# Designing a minibinder against the collagen X C1q domain

The target is the C1q domain of the bovine collagen alpha-1(X) chain.

Target sequence: TGMPVSAFTVILSKAYPAIGTPIPFDKILYNKQQHYDPRTGIFTCKIPGIYYFSYHIHVKGTHAWVGLYKNGTPVMYTYDEYIKGYLDQASGSAVIDLTENDQVWLQLPNAGSNGLYSPEYVHSSFSGFLVAPM

Starting binder sequence: QPPLTPAQEELAAMRKELRRLIAAGHPSVPFNVRVRGKPTETLIVEPGDAMRVLDEAPEDATFEEYMARLAEVVRRKAAQ

Folding the sequences together gives this model.
């Protein structure tokens, strides 16, 4: 039998998404297993194991504060103090143990630092994949 | 009680985030930060330190000022 696969890379097609809820990265580069839901912005674990996640955000207009969450608990934050006149990039990555139905997503905690930029030709992205099943 | 200013709302959001970490038993969380035009760095933040910096912040502190102070506190601790 072959090794199981769970992987996605998704892109945000519109800048400045809503705060306080998972960010729905709506443009699909890869999501064959459909474990990431582009409507909700939530990755749901179907194969327990060790996962790698990464995100790359562009920042413009104001500061950006983004969190990577597992089941509503923050795992990692990225904060970029925007300097007017620039286009910044900030990122984060983490290895996370997941069990079946655990959920992972990106979220902006507050409107004061909501400068997540992702227009048509400058895309912020979110990716994840199963490293090893457990 | 008067309504919170936008800065106070953002600090309250950070307090809420820190309460989640404490409740989950996380001893530290990485913050990937760029503050005050300095190069990007990863700070390993203990939620208790971040909460203390919030408690000590002036009433009119902005979130940017909080983040800069937090980065300073964490850097100083790591250098000890």
């Amino acid at each position: 039998t072959g090794m199981p696969v769970s992987a996605f890379t998704v892109i945000l097609s519109k800048a400045y998404p809503a705060i306080g809820t998972p960010i729905p990265f709506d443009k699909i580069l890869y999501n064959k297993q459909q474990h990431y839901d582009p409507r909700t912005g939530i990755f749901t674990c179907k194969i327990p194991g060790i996962y790698y996640f990464s995100y790359h955000i562009h920042v413009k207009g104001t500061h950006a504060w983004v969190g990577l969450y597992k089941n509503g608990t923050p795992v990692m934050y990225t904060y970029d103090e925007y300097i007017k006149g620039y286009l910044d990039q900030a990122s984060g990555s983490a290895v996370i143990d997941l069990t079946e139905n655990d959920q992972v997503w990106l979220q902006l905690p507050n409107a004061g630092s909501n400068g997540l930029y992702s227009p048509e030709y400058v895309h912020s992205s979110f990716s994840g994949f199963l490293v090893a099943p457990m | 009680q008067p309504p919170l200013t936008p800065a106070q709302e953002e600090l309250a959001a950070m307090r809420k985030e820190l309460r989640r970490l404490i409740a989950a038993g996380h001893p530290s969380v990485p913050f990937n930060v760029r503050v005050r035009g300095k190069p990007t760095e990863t700070l390993i933040v203990e939620p208790g330190d971040a909460m203390r910096v919030l408690d000590e912040a002036p009433e009119d502190a902005t979130f940017e000022e909080y983040m800069a102070r937090l980065a300073e506190v964490v850097r100083r601790k790591a250098a000890q």

All structures and binding outcomes here are predictions, with no laboratory measurements behind them.

## 1. Glu64Gln

Q: What happens when Glu64Gln removes a negative charge from the binder's third helix?

A: Predicted binding stays about the same, so the starting design remains the running best. Glutamine keeps glutamate's hydrogen bond to target His63 and adds contact with target Glu81. The charge itself seems to matter little.

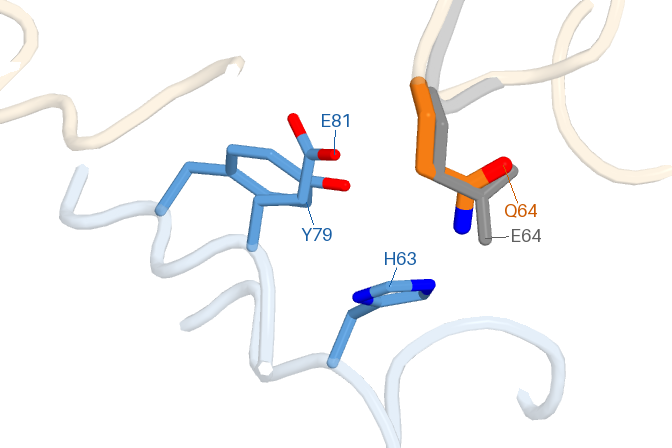
Glu64Gln beside target His63, Tyr79 and Glu81, with the old side chain gray, the new one orange and target residues blue. Throughout, dashed lines are the polar contacts of just the one model drawn; only those that persist from model to model count as bonds in the text.

## 2. Glu10Ala

Q: How does the binder respond to Glu10Ala in its first helix?

A: The mutant slightly outperforms the start in silico and becomes the running best. Glutamate lies against target Trp65, Asn110 and Gly112 and hydrogen-bonds to Ser113, whereas alanine only grazes Trp65 and Asn110. Those hydrogen bonds may not repay the cost of drawing a charged group out of water, and alanine also suits a helix.

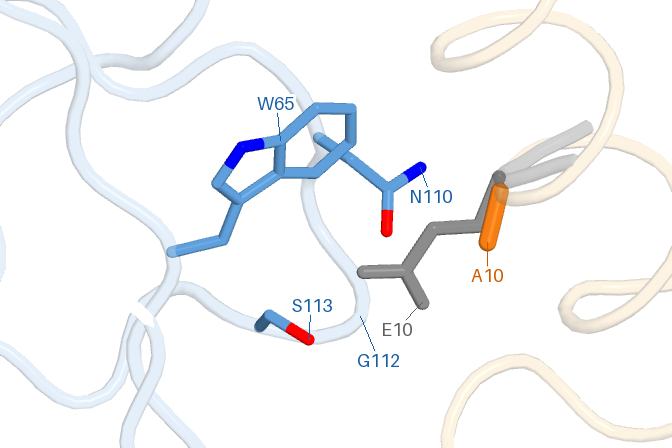
Glu10Ala with target Trp65, Asn110, Gly112 and Ser113.

## 3. Val35Leu/Phe63Leu/Met67Leu

Q: What does Val35Leu/Phe63Leu/Met67Leu do by placing leucines in a binder loop and the third helix?

A: It is predicted to improve binding, and all three replacements carry forward. Before and after, each position touches target Tyr79, and binder residue 63 also meets target Trp65. Binder Glu64 gains a hydrogen bond to Tyr79. Leucines may fit these aromatic rings more comfortably, but no single replacement can take the credit.

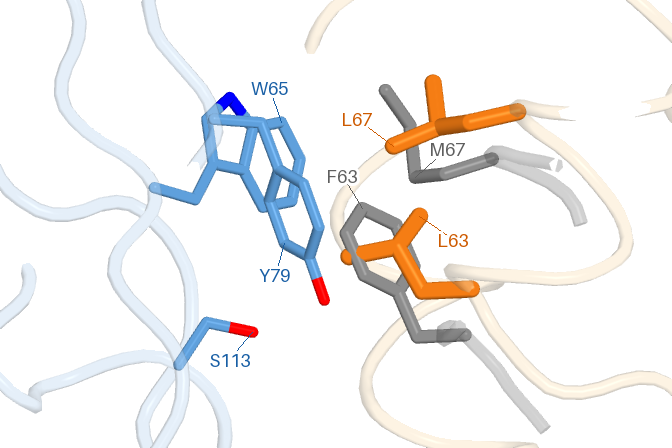
Phe63Leu/Met67Leu with target Trp65, Tyr79 and Ser113.

## 4. Pro30Ile/Arg34Phe

Q: How does Pro30Ile/Arg34Phe, in the binder's strand, compare with the running best?

A: The modelled interaction gets weaker, and the pair is dropped. Isoleucine preserves proline's contact with target Met76 and its backbone hydrogen bond to Tyr77. Phenylalanine spreads over target Thr78, Asp80, Ala90 and Ser91 but cannot make arginine's salt bridges to Asp80 and Asp88. Lost charge pairing is a plausible cause, though neither replacement is tested alone.

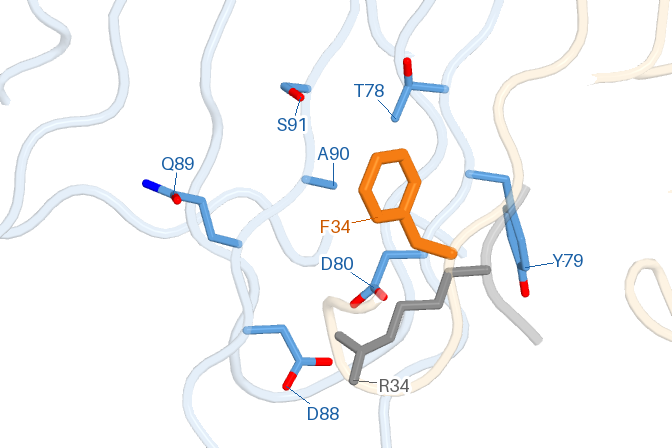
Arg34Phe among target residues including Thr78, Asp80, Asp88, Ala90 and Ser91.

## 5. Glu17Trp

Q: What follows when Glu17Trp puts an aromatic ring on the binder's first helix?

A: This is expected to reduce affinity sharply, so Glu17 stays. Glutamate nestles among target Trp65, Tyr69, Tyr77 and Pro109, hydrogen-bonding to the tyrosines. Tryptophan keeps a bond to Tyr77 and reaches target Pro74 but loses the other partners, while binder Leu21 loses its hold on Pro74. The site appears to suit a compact acceptor for tyrosine hydroxyls better than a bulky ring.

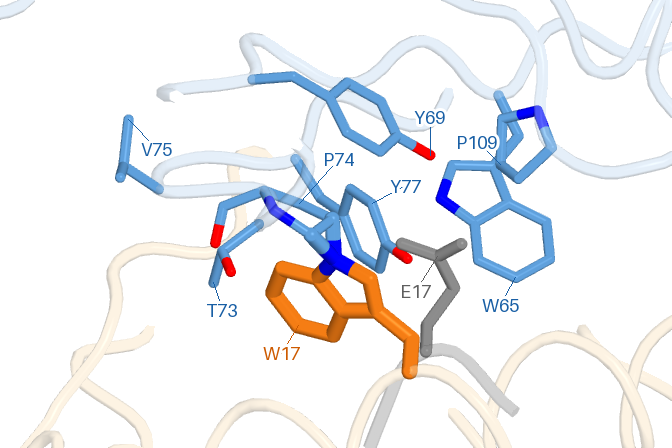
Glu17Trp among target residues including Trp65, Tyr69, Pro74, Tyr77 and Pro109.

## 6. Ala10Asp

Q: What is the effect of Ala10Asp, a short acid in the binder's first helix?

A: It is predicted to impair binding, and alanine is retained. Aspartate trades alanine's faint contacts for a hydrogen bond to target Asn110. Elsewhere, binder Ala13 loses target Trp65, and binder Glu64 loses packing against target His63 and its bond to Tyr79. Aspartate's charge and poor fit to helices may outweigh the new bond.

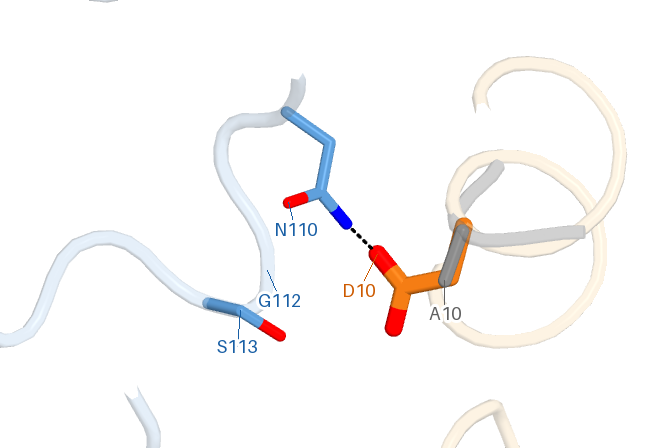
Ala10Asp with target Asn110, Gly112 and Ser113.

## 7. Ala10Asn/Arg36Tyr/Leu63Val

Q: How does Ala10Asn/Arg36Tyr/Leu63Val fare, spanning the binder's first helix, a loop and the third helix?

A: It underperforms in silico by a wide margin and is set aside. Asparagine adds a hydrogen bond to target Asn110, and tyrosine keeps arginine's contacts with target Glu81 while reaching Ile83. The shorter valine still meets target Tyr79 but no longer Trp65. That gap could be costly, although the three effects cannot be separated.

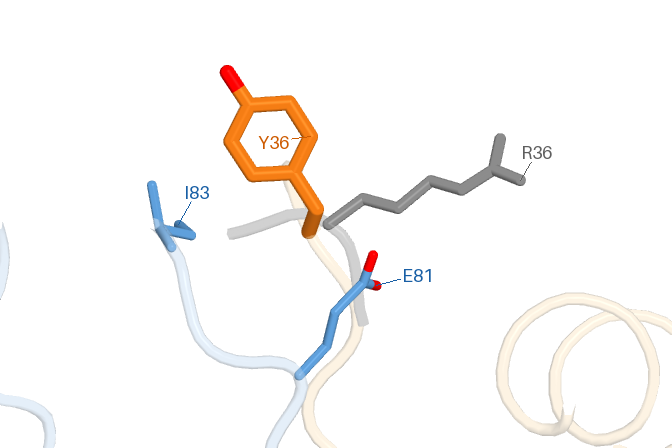
Arg36Tyr with target Glu81 and Ile83.

## 8. Glu9His/Arg34Pro/Arg36Lys

Q: What comes of Glu9His/Arg34Pro/Arg36Lys, in the binder's first helix, strand and following loop?

A: The modelled interaction gets much weaker, and the running best stands. Beforehand, Glu9 skims target Asn110, Arg36 meets target Glu81, and Arg34 supplies salt bridges plus backbone bonds to target Tyr79 and Glu81. The mutant cannot be placed reliably, so its contacts are unknown. Proline is a reasonable suspect, since it lacks both the positive charge and the backbone NH used in strand pairing.

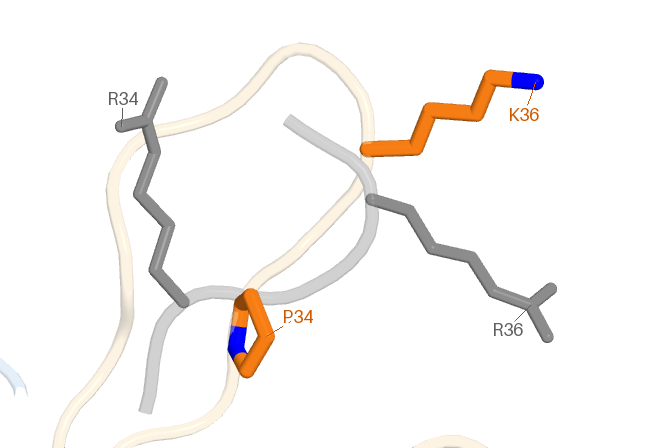
Arg34Pro/Arg36Lys, with the old binder laid onto the new pose and no target residue near enough to draw.

## 9. Ala10Glu

Q: What if Ala10Glu returns the starting residue to the binder's first helix?

A: The reversal is predicted to weaken binding and is not kept. Glutamate regains its contacts with target Trp65, Asn110, Gly112 and Ser113, while binder Asn32 loses a hydrogen bond to the backbone of target Tyr77. As in mutant 2, the better-connected side chain ranks below alanine.

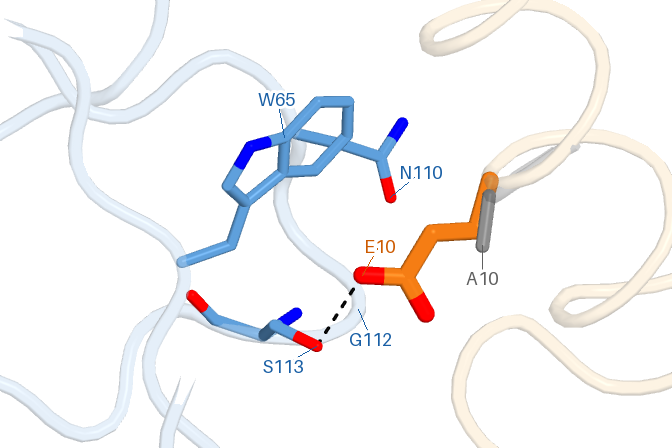
Ala10Glu with target Trp65, Asn110, Gly112 and Ser113.

## 10. His26Thr/Glu64Gly

Q: Where does His26Thr/Glu64Gly, in a binder loop and the third helix, leave the design?

A: The pair is expected to enhance affinity and joins the running best. Threonine, like histidine, only brushes target Thr73. Glycine gives up glutamate's hydrogen bonds to target His63 and Tyr79 and its contact with Glu81. The contacts do not explain the gain. Relief of repulsion from Glu81 is conceivable, but removing the charge in mutant 1 makes little difference, and threonine may contribute.

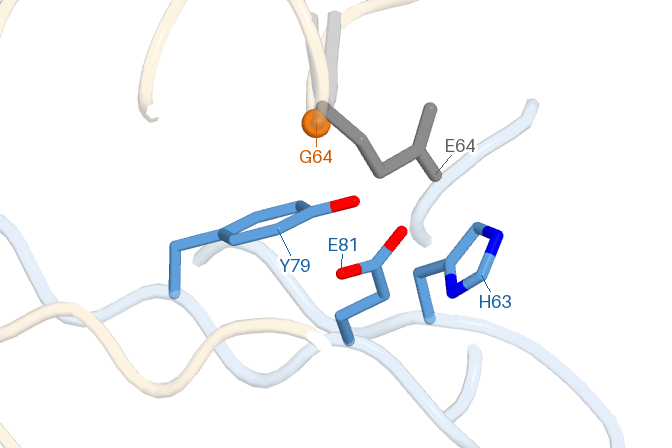
Glu64Gly with target His63, Tyr79 and Glu81.

## 11. Met14Phe/Asn32Tyr

Q: What happens when Met14Phe/Asn32Tyr adds rings to the binder's first helix and strand?

A: Affinity is expected to fall, so neither is adopted. Phenylalanine keeps methionine's contact with target Trp65 and adds Tyr77. Tyrosine preserves the backbone pairing and reaches target Met76 and Gly92, but forfeits asparagine's side-chain hydrogen bonds to Thr78 and the Tyr77 backbone. Extra packing may be a poor exchange for those bonds, though either replacement could be responsible.

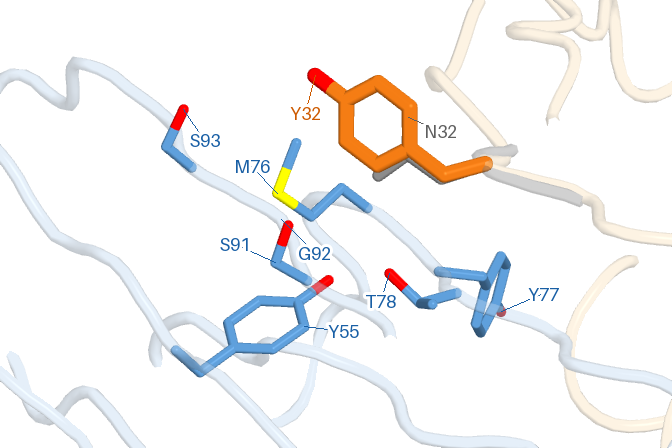
Asn32Tyr among target residues including Met76, Tyr77, Thr78 and Gly92.

## 12. Arg20Ile

Q: How does Arg20Ile, in the binder's first helix, affect the prediction?

A: It is predicted to strengthen binding slightly and carries forward. Arginine makes only glancing contact with target Tyr69, Gly72, Pro74 and Gln107, while isoleucine settles against Pro74. A compact hydrocarbon probably matches the nonpolar proline ring better than a long, charged chain does.

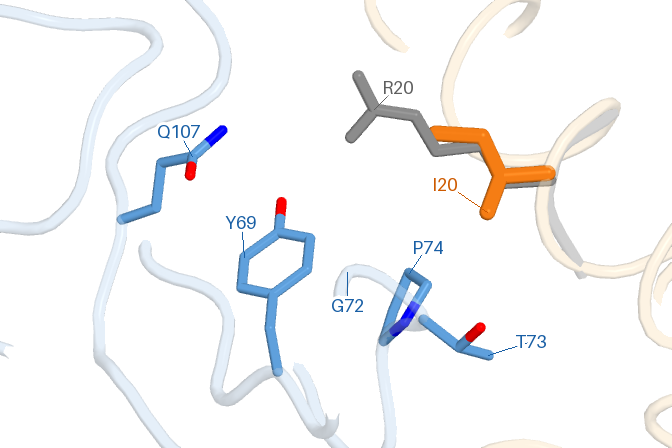
Arg20Ile with target Tyr69, Gly72, Thr73, Pro74 and Gln107.

## 13. Thr26Leu

Q: What does Thr26Leu do in the loop before the binder's strand?

A: This mutant underperforms in silico, so threonine remains. Both side chains skim target Thr73, and leucine also grazes Pro74. Such faint contacts do not account for the decline, which might reflect a hydrophobic side chain left largely in water.

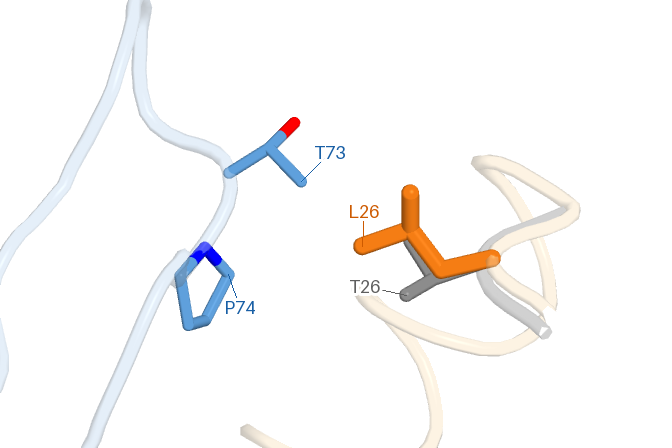
Thr26Leu with target Thr73 and Pro74.

## 14. Leu21Met/Asn32Leu/Leu63Tyr

Q: How does Leu21Met/Asn32Leu/Leu63Tyr perform across the binder's first helix, strand and third helix?

A: The combination is predicted to impair binding and is discarded. Methionine keeps contact with target Pro74 and adds Tyr77, while tyrosine meets target Trp65 and Tyr79 as leucine does. Binder Leu32 retains the backbone pairing but loses asparagine's side-chain hydrogen bonds. This echoes mutant 11 and suggests that Asn32 matters, although neither mutant isolates it.

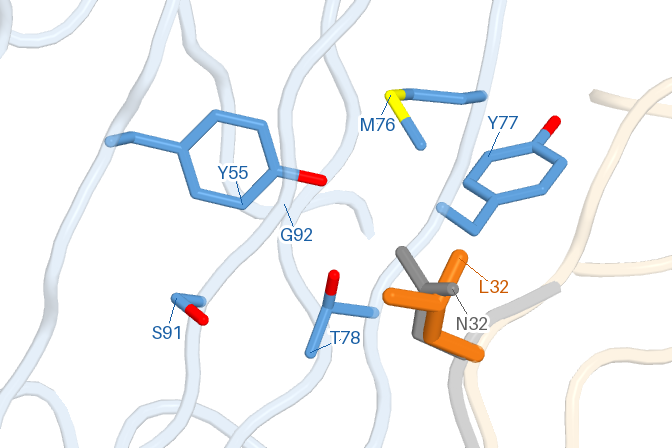
Asn32Leu among target residues including Met76, Tyr77, Thr78 and Ser91.

## 15. Arg36Lys

Q: What changes when Arg36Lys swaps positive side chains in the loop after the binder's strand?

A: The modelled interaction holds roughly steady, and the running best keeps arginine. Both residues rest against target Glu81 and hydrogen-bond to it through their own backbone, which probably explains the tolerance.

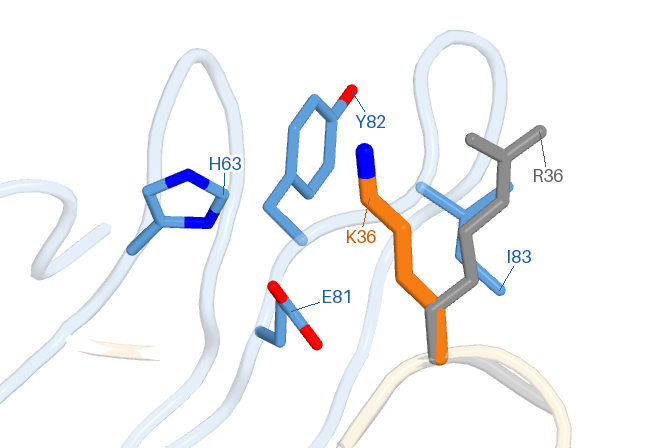
Arg36Lys with target His63, Glu81, Tyr82 and Ile83.

## 16. Ala10Glu/Ala12Leu/Thr26Val

Q: What is the result of Ala10Glu/Ala12Leu/Thr26Val, in the binder's first helix and the loop beyond it?

A: Expected affinity is about the same, so the running best is unchanged. Glutamate again hydrogen-bonds to target Ser113, binder residue 12 has no lasting target contact in either form, and valine brushes target Thr73 as threonine does. Since Ala10Glu alone underperforms in mutant 9, its companions or the altered background may offset it here.

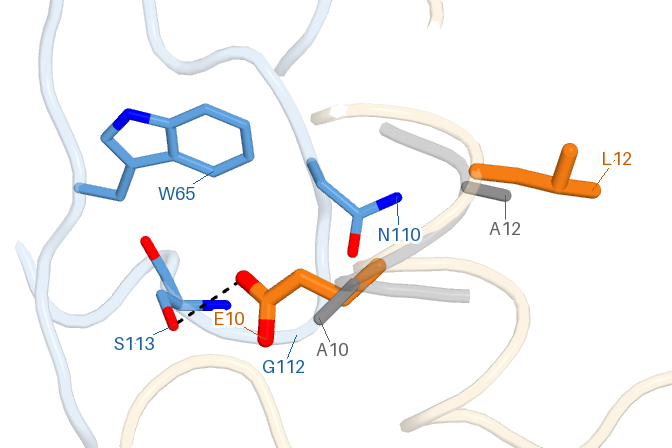
Ala10Glu/Ala12Leu with target Trp65, Asn110, Gly112 and Ser113.

## What this target wants from a binder

The overall best is mutant 12, which carries Glu10Ala/Arg20Ile/His26Thr/Val35Leu/Phe63Leu/Glu64Gly/Met67Leu. It far outperforms the start in silico, and its interface is modelled with confidence.

Final binder sequence: QPPLTPAQEALAAMRKELRILIAAGTPSVPFNVRLRGKPTETLIVEPGDAMRVLDEAPEDATLGEYLARLAEVVRRKAAQ

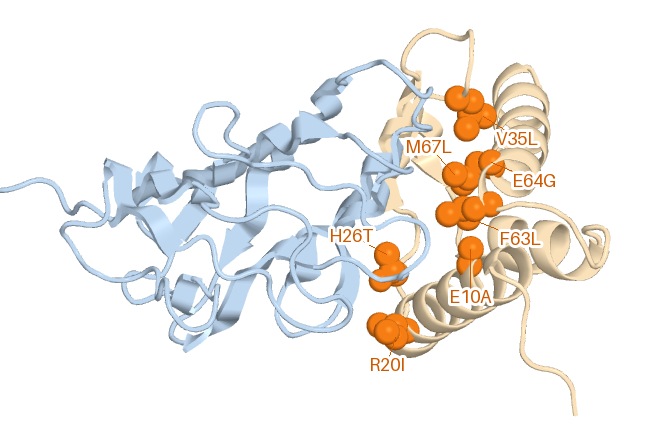
The final complex, with the target pale blue, the binder pale orange and side chains that differ from the start as orange spheres.

The predictions favor a binder strand whose residues 30, 32 and 34 pair with the backbone of target Tyr77, Tyr79 and Glu81, with binder Val29 and Phe31 against Tyr77. They appear to prefer a small hydrogen-bonding amide at binder position 32 and a positive charge at 34, facing target Asp80 and Asp88, though that evidence comes from combined replacements. At binder position 36, arginine and lysine serve about equally.

In the binder's first helix, the predictions favor Glu17, which hydrogen-bonds to target Tyr69 and Tyr77. Nonpolar binder side chains cover the target's rings: Ala13 and Met14 on Trp65, Ile20 and Leu21 on Pro74, and, beyond that helix, Leu35, Leu63 and Leu67 around Tyr79, with Leu63 also reaching Trp65. At the binder's margins, small residues suffice at positions 10, 26 and 64.

The predictions disfavor tryptophan at binder position 17, leucine at 26, an acid introduced alone at 10, and combinations that remove Asn32 or Arg34 or shorten Leu63 to valine. Added contacts alone are a poor guide to predicted affinity for this target.